Nanobody design against a DUF3887 domain-containing protein

The target is a DUF3887 domain-containing protein from an unclassified Flavobacterium.

Target sequence: MKTGFLLLFLLTSGLKGFSQSTVHKNAVDVFLLRYNENNFNGIYESFSTKMREAHTKEYYLSFFSRVKQEYGRLTLLELLQYKETASHKTRGEYNGNFESGNLTVRISTDSENRIIGLYFLKGDIFL

Starting nanobody, numbered sequentially: QVKLEESGGGLVQAGRSLRLSCAASEHLSSFRLMGWFRQAPGKERESVAVINLDGGIASYADSVKGRFTISRDNAKKTLYLQMNSLKPEDTAVYYCAAQSRRDVGHASWGQGTQVTVSS

Predicted complex (target, then binder):
Amino acid sequence: MKTGFLLLFLLTSGLKGFSQSTVHKNAVDVFLLRYNENNFNGIYESFSTKMREAHTKEYYLSFFSRVKQEYGRLTLLELLQYKETASHKTRGEYNGNFESGNLTVRISTDSENRIIGLYFLKGDIFL
Amino acid sequence: QVKLEESGGGLVQAGRSLRLSCAASEHLSSFRLMGWFRQAPGKERESVAVINLDGGIASYADSVKGRFTISRDNAKKTLYLQMNSLKPEDTAVYYCAAQSRRDVGHASWGQGTQVTVSS
Repeated sequence: MKTGFLLLFLLTSGLKGFSQSTVHKNAVDVFLLRYNENNFNGIYESFSTKMREAHTKEYYLSFFSRVKQEYGRLTLLELLQYKETASHKTRGEYNGNFESGNLTVRISTDSENRIIGLYFLKGDIFL
Repeated sequence: QVKLEESGGGLVQAGRSLRLSCAASEHLSSFRLMGWFRQAPGKERESVAVINLDGGIASYADSVKGRFTISRDNAKKTLYLQMNSLKPEDTAVYYCAAQSRRDVGHASWGQGTQVTVSS
């Protein structure tokens, strides 16, 4: 797994944009579209089983609705940090520009392109 | 500016298939994502299938996995949705959507095509 991460980086090196896996980037792009189009059920369906069990579906849908109401659409996600573990779990941290403010958005995925962590931070405070 | 035109909707019996098409006014390389959304009466619009045009990775709603397939033809500037094993619950207006690489905050939408599945 460490070798796979290193080989992917080395084998695809030569230009910018090779630090973030295609699978992780896809999950983030789809999340952004679903968030902006108020498809919060679609975001929930992208969660791993463990995430779905951590809170009720209603909890997650209400949370996204509140973030959307307070901050509006995501207009830009700028990658700040990216990390991939030996088991192909990934974590991306983004500067999120919203219509009505900025939040740090942290998105983690597994090898099956499921979201295994999703956090919105204002400064250092979790929403 | 971007125009998306859906076709292929109609009335179909449960268990049968339909193929939706979405013709775009621009080459598909100008989009980051394209997808199909649907809205049934009294329900919120939901994503059905989304394809990332940089790598072709498709994502599906749980309710359609294994039955629906999203695909594209770059030469024809066309997105497709193959809908197999249709159920009455699939009855909805289906919309094509495209997210521009230059403005990820807003998607372009077609006018929609009605799909009605009778039992």

All structures and effects on binding here are computer predictions, not measurements.

1. What happens when D54M and I57V enter the binder's CDR2 together? The modelled interface deteriorates sharply, and no reliable binding arrangement emerges. Originally, Asp54 grazes the target's Lys25, while Ile57 rests against its helical Thr22, Val23 and Asn26. Losing the negative charge or shortening the hydrophobic side chain could each be responsible.

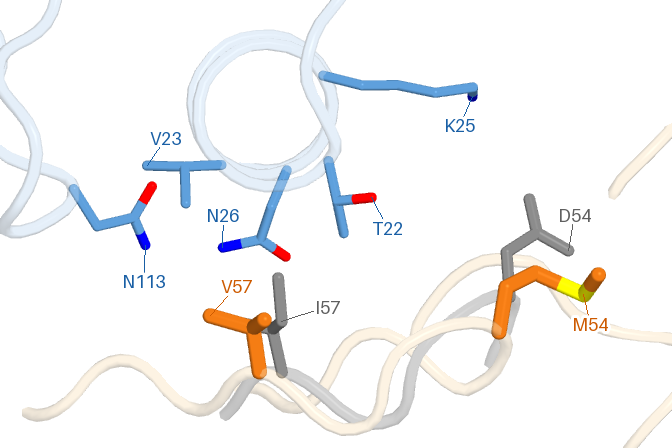
D54M and I57V near target Thr22, Val23, Lys25 and Asn26, with old side chains gray, new ones orange and target residues blue. Only one of the repeated predictions is pictured each time, with dashes for its possible hydrogen bonds; the text counts only contacts that most of the models share.

2. How do Q99K and R101L fare in CDR3? They are predicted to be very damaging, leaving the binder's placement uncertain. Gln99 only brushes the target's Leu32 and Leu33, and Arg101 has no lasting contact, so lost contacts do not explain the result.

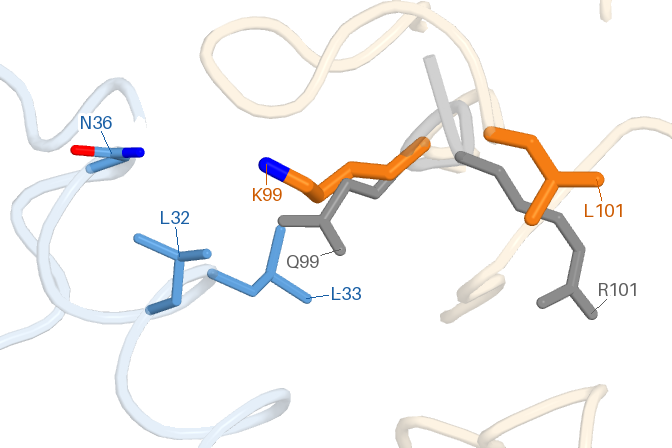
Q99K and R101L with target Leu32, Leu33 and Asn36.

3. What do the aromatic CDR3 replacements H106Y and A107F do? The modelled interface deteriorates. Phe107 leans on the target's Leu33, which alanine hardly reaches, but Tyr106 gives up most of histidine's contact with target Arg73. That loss may outweigh the gain.

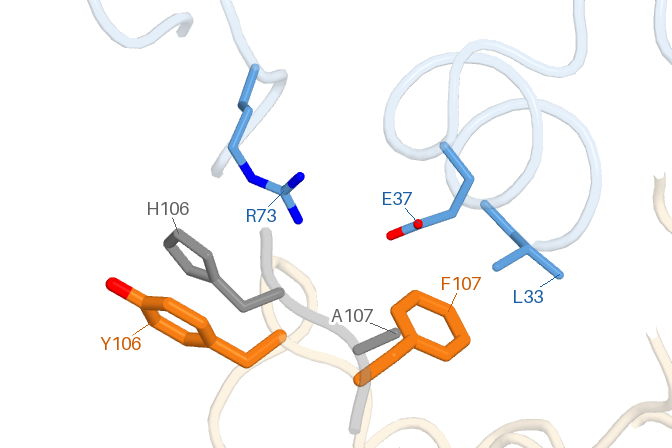
H106Y and A107F with target Leu33, Glu37 and Arg73.

4. What follows from I57R in CDR2 and A107P in CDR3? The modelled interface improves, and this pair becomes the running best. Arg57 keeps contact with the target's Asn26 but lets go of Thr22 and Val23. Pro107 settles against target Leu33 and Glu37, where alanine only skims the surface. Its compact ring may fill that space and stiffen the loop, though neither replacement is tested alone.

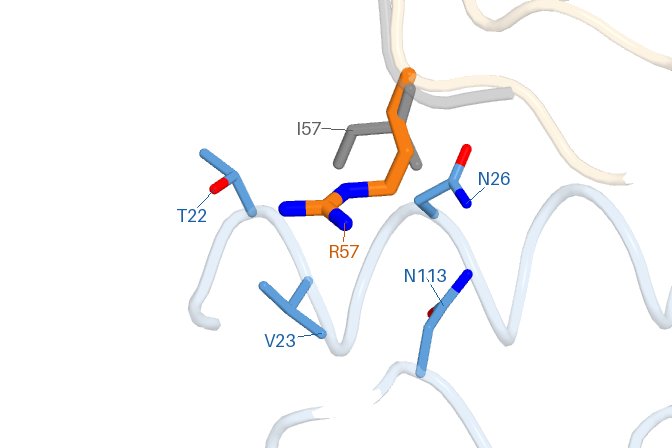
I57R beside target Thr22, Val23 and Asn26.

5. How does the running best respond to G55S in CDR2 and V104I in CDR3? The prediction is severe damage. Ile104 retains valine's contact with the target's Leu32 and adds Thr75, while Ser55 grazes target Thr22, where glycine has no steady partner. These contacts offer no explanation, although the loop may need a backbone shape that favors glycine.

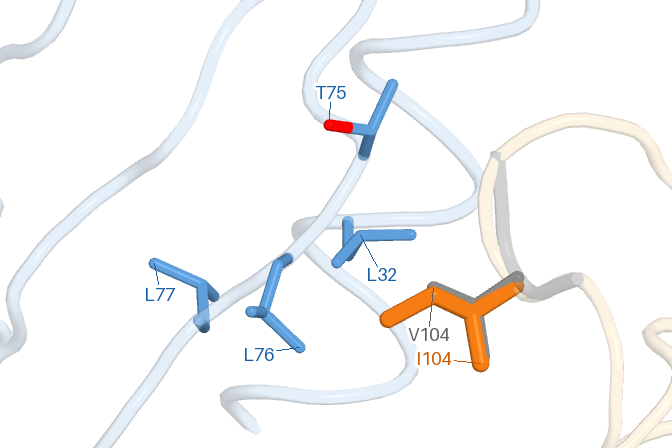
V104I beside target Leu32 and Thr75.

6. What is the effect of N52Q in CDR2 with H106D in CDR3? The modelled interface deteriorates greatly, and the binder finds no dependable position. In the running best, Asn52 hydrogen-bonds to the target's Asn26 and His106 lies against its Arg73. Glutamine may be too long for that bond, and aspartate, despite its complementary charge, lacks histidine's flat ring.

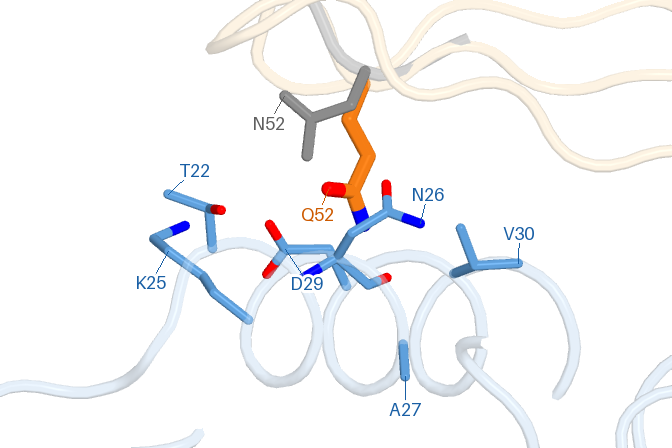
N52Q, laid onto the earlier design's pose, near target Asn26 and Asp29.

7. Where do R57W in CDR2 and G105D in CDR3 lead? They are predicted to be highly damaging, with no trustworthy model of the complex. Beforehand, Arg57 touches the target's Asn26, and the Gly105 backbone hydrogen-bonds to Arg73 in a target loop. Tryptophan's bulk or aspartate's charge could disturb these close approaches.

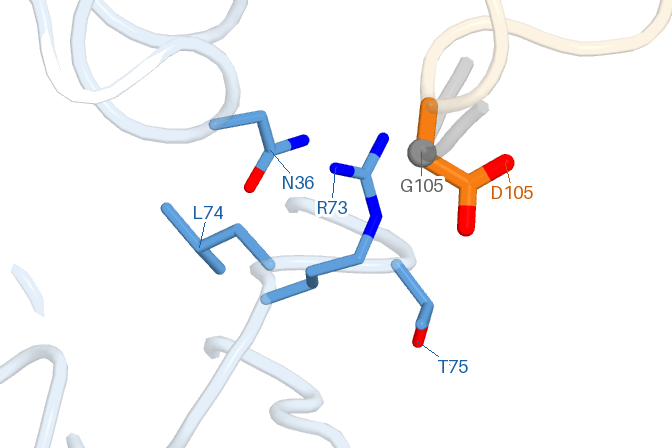
G105D near target Asn36, Arg73 and Thr75.

8. What comes of L33Y in CDR1 alongside R57L in CDR2? Again the modelled interface deteriorates steeply, and the binding geometry is unresolved. The binder's Leu33 normally nestles against the target's helical Asp29, Val30 and Leu33, a spot tyrosine may overfill. The change to Arg57, which contacts target Asn26, may also contribute.

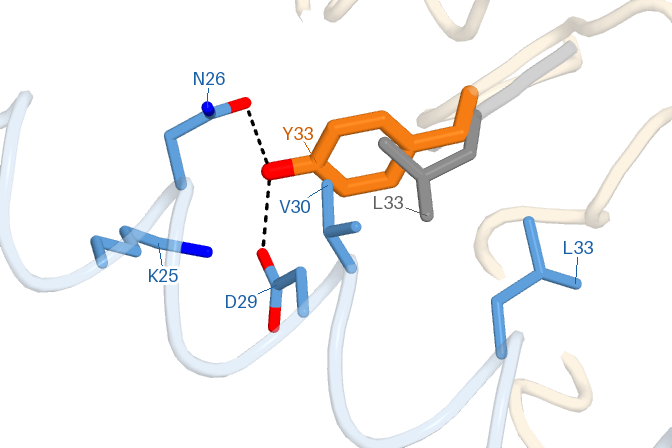
L33Y facing target Asp29, Val30 and Leu33.

9. What happens when R57I in CDR2 is paired with V104I in CDR3? The combination is predicted to be advantageous and becomes the running best, keeping Pro107. Ile57 regains the target's Thr22 and Val23 alongside Asn26, and Ile104 spans target Leu32 and Thr75. The binder's Asn52 also recovers a hydrogen bond to target Asp29. Both isoleucines plausibly add nonpolar contact, and this result casts suspicion on G55S in round 5.

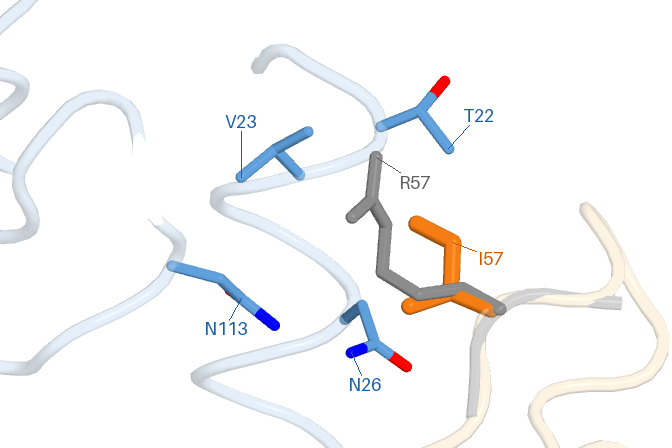
R57I beside target Thr22, Val23 and Asn26.

10. How do the neighboring CDR3 replacements I104T and G105I fare? They are predicted to be tolerated, with little net change, so the running best stays. The smaller, polar Thr104 only brushes the target's Leu32, Asn36 and Thr75. Ile105 keeps the backbone bond to target Arg73 and adds contact with Arg73 and Thr75. Elsewhere, the binder's Phe37 loses target Glu37, and Asn52 loses its bond to target Asp29. Gains and losses may cancel.

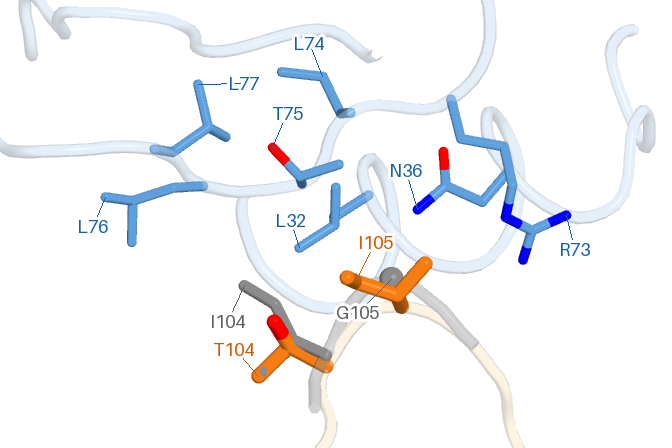
I104T and G105I with target Leu32, Asn36, Arg73 and Thr75.

11. What do I57L in CDR2 and I104M in CDR3 bring? The modelled interface deteriorates. Leu57 keeps the target's Asn26 but loses Thr22 and Val23, and Met104 keeps Leu32 but loses Thr75. The binder's Asn52 presses closer to target Asn26 while dropping its bond to Asp29. Both replacements are hydrophobic, which suggests that isoleucine's shape matters at one or both positions.

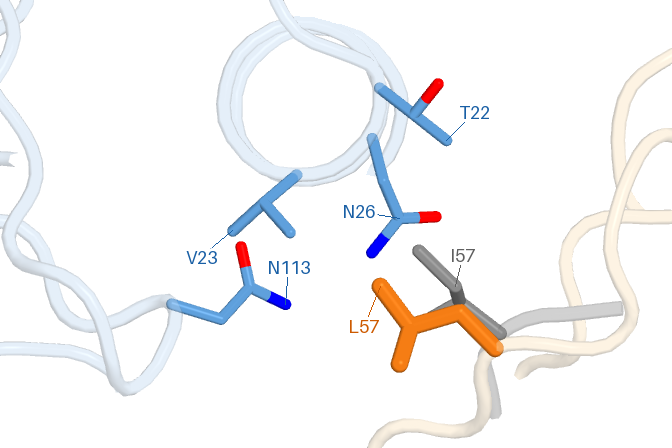
I57L beside target Thr22, Val23 and Asn26.

12. What results from N52Y and I57E in CDR2? The pair is predicted to be severely damaging, and no credible complex forms in the model. Tyrosine probably cannot reproduce Asn52's hydrogen bonds to the target's Asn26 and Asp29. Glutamate puts a negative charge where Ile57 covers target Thr22, Val23 and Asn26. Either could be at fault.

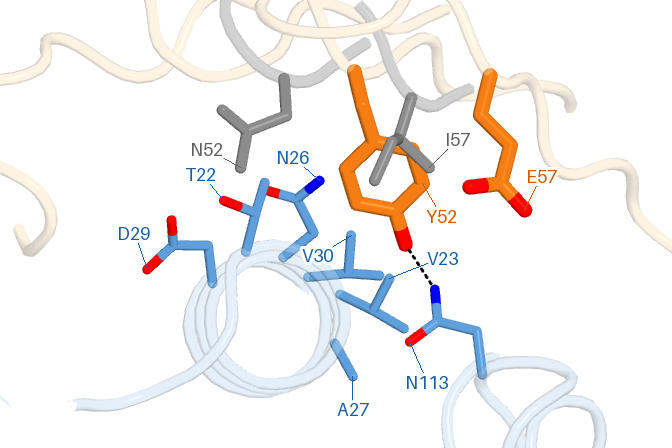
N52Y and I57E with target Thr22, Val23, Asn26 and Asp29.

13. What does D54H do by itself in CDR2? The modelled interface deteriorates. Asp54's light touch on the target's Lys25 disappears, the binder's Asn52 loses its bonds to target Asn26 and Asp29, and its Arg32 no longer rests against Asp29. Aspartate may therefore help position nearby binder residues, besides complementing the lysine's charge.

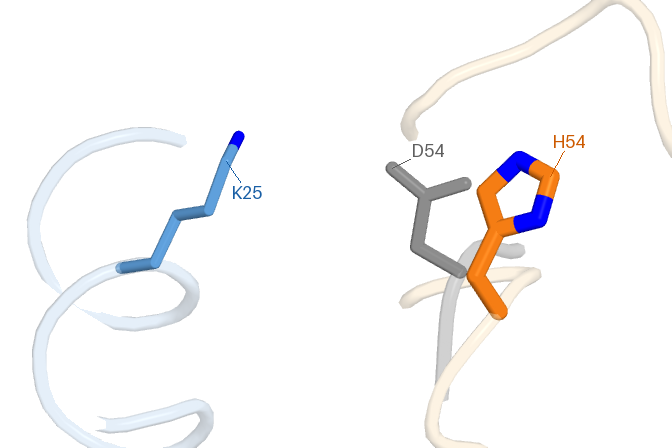
D54H near target Lys25.

14. How do L33G in CDR1 and N52H in CDR2 turn out? Heavy damage is predicted, with no convincing placement of the binder. Glycine removes the side chain that meets the target's Asp29, Val30 and Leu33, while histidine may be ill-shaped for Asn52's bonds to target Asn26 and Asp29. Their separate effects are unknown.

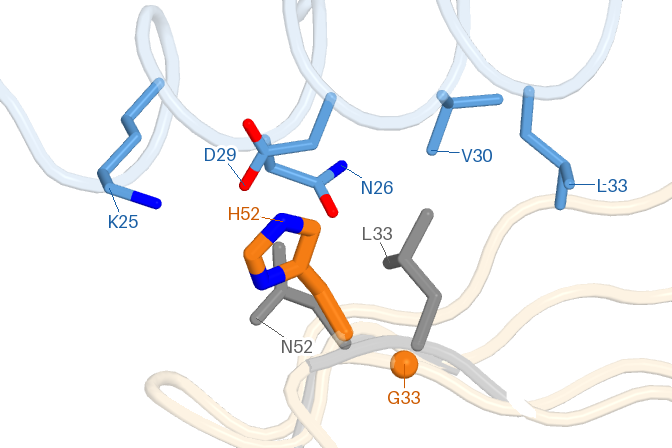
L33G and N52H, laid onto the earlier design's pose, near target Asn26, Asp29, Val30 and Leu33.

15. What does G105A alone do in CDR3? The modelled interface improves, making this the running best. Ala105 preserves the backbone bond to the target's Arg73 and adds contact with Thr75 on a target strand. The methyl group seems to fill a small gap, outweighing the contact lost between the binder's Leu33 and target Val30.

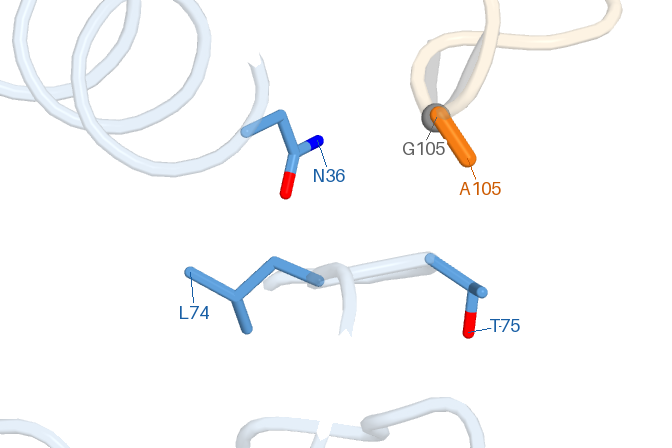
G105A near target Asn36, Leu74 and Thr75.

The best design overall carries V104I, G105A and A107P, and its confidently modelled interface is far better than the starting one.

Final nanobody: QVKLEESGGGLVQAGRSLRLSCAASEHLSSFRLMGWFRQAPGKERESVAVINLDGGIASYADSVKGRFTISRDNAKKTLYLQMNSLKPEDTAVYYCAAQSRRDIAHPSWGQGTQVTVSS

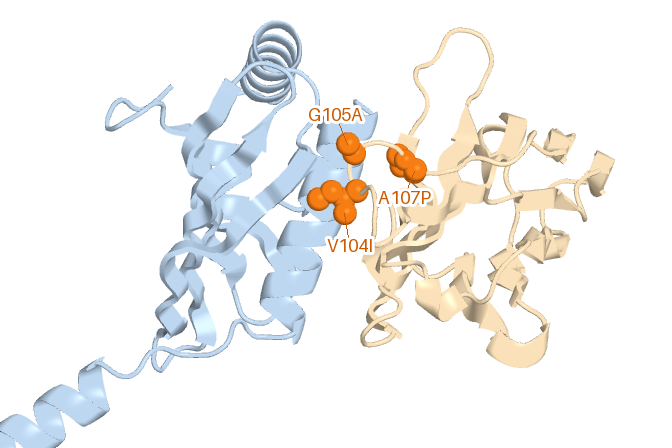
The final complex, with the target pale blue, the binder pale orange and side chains that differ from the start as orange spheres.

What does this target want from a binder? In CDR3, the predictions favor isoleucine at 104 against target Leu32 and Thr75, alanine at 105 with its backbone bonded to Arg73, histidine at 106 against Arg73, and proline at 107 against Glu37. Along the target's helix, they favor keeping the binder's Leu33 for nonpolar contact, Asn52 for hydrogen bonds to Asn26 and Asp29, Asp54 near Lys25, and Ile57 over Thr22 and Val23.

Positions never varied also carry the modelled interface. The binder's Arg32, Arg45 and Asp62 form salt bridges with target Asp29, Glu37 and Arg52, respectively. Its Phe37, Val50 and Trp109 cover target Leu33 and Glu37, while Ser47 hydrogen-bonds to Arg34 and Asn39, and Ser59 to Asn26.

The predictions argue against histidine at binder position 54. Less certainly, because these changes come only in pairs, they discourage enlarging Asn52, resizing Leu33, or replacing Gly55 or His106. Overall, they favor small nonpolar additions in CDR3 with the polar contacts of CDR2 left intact.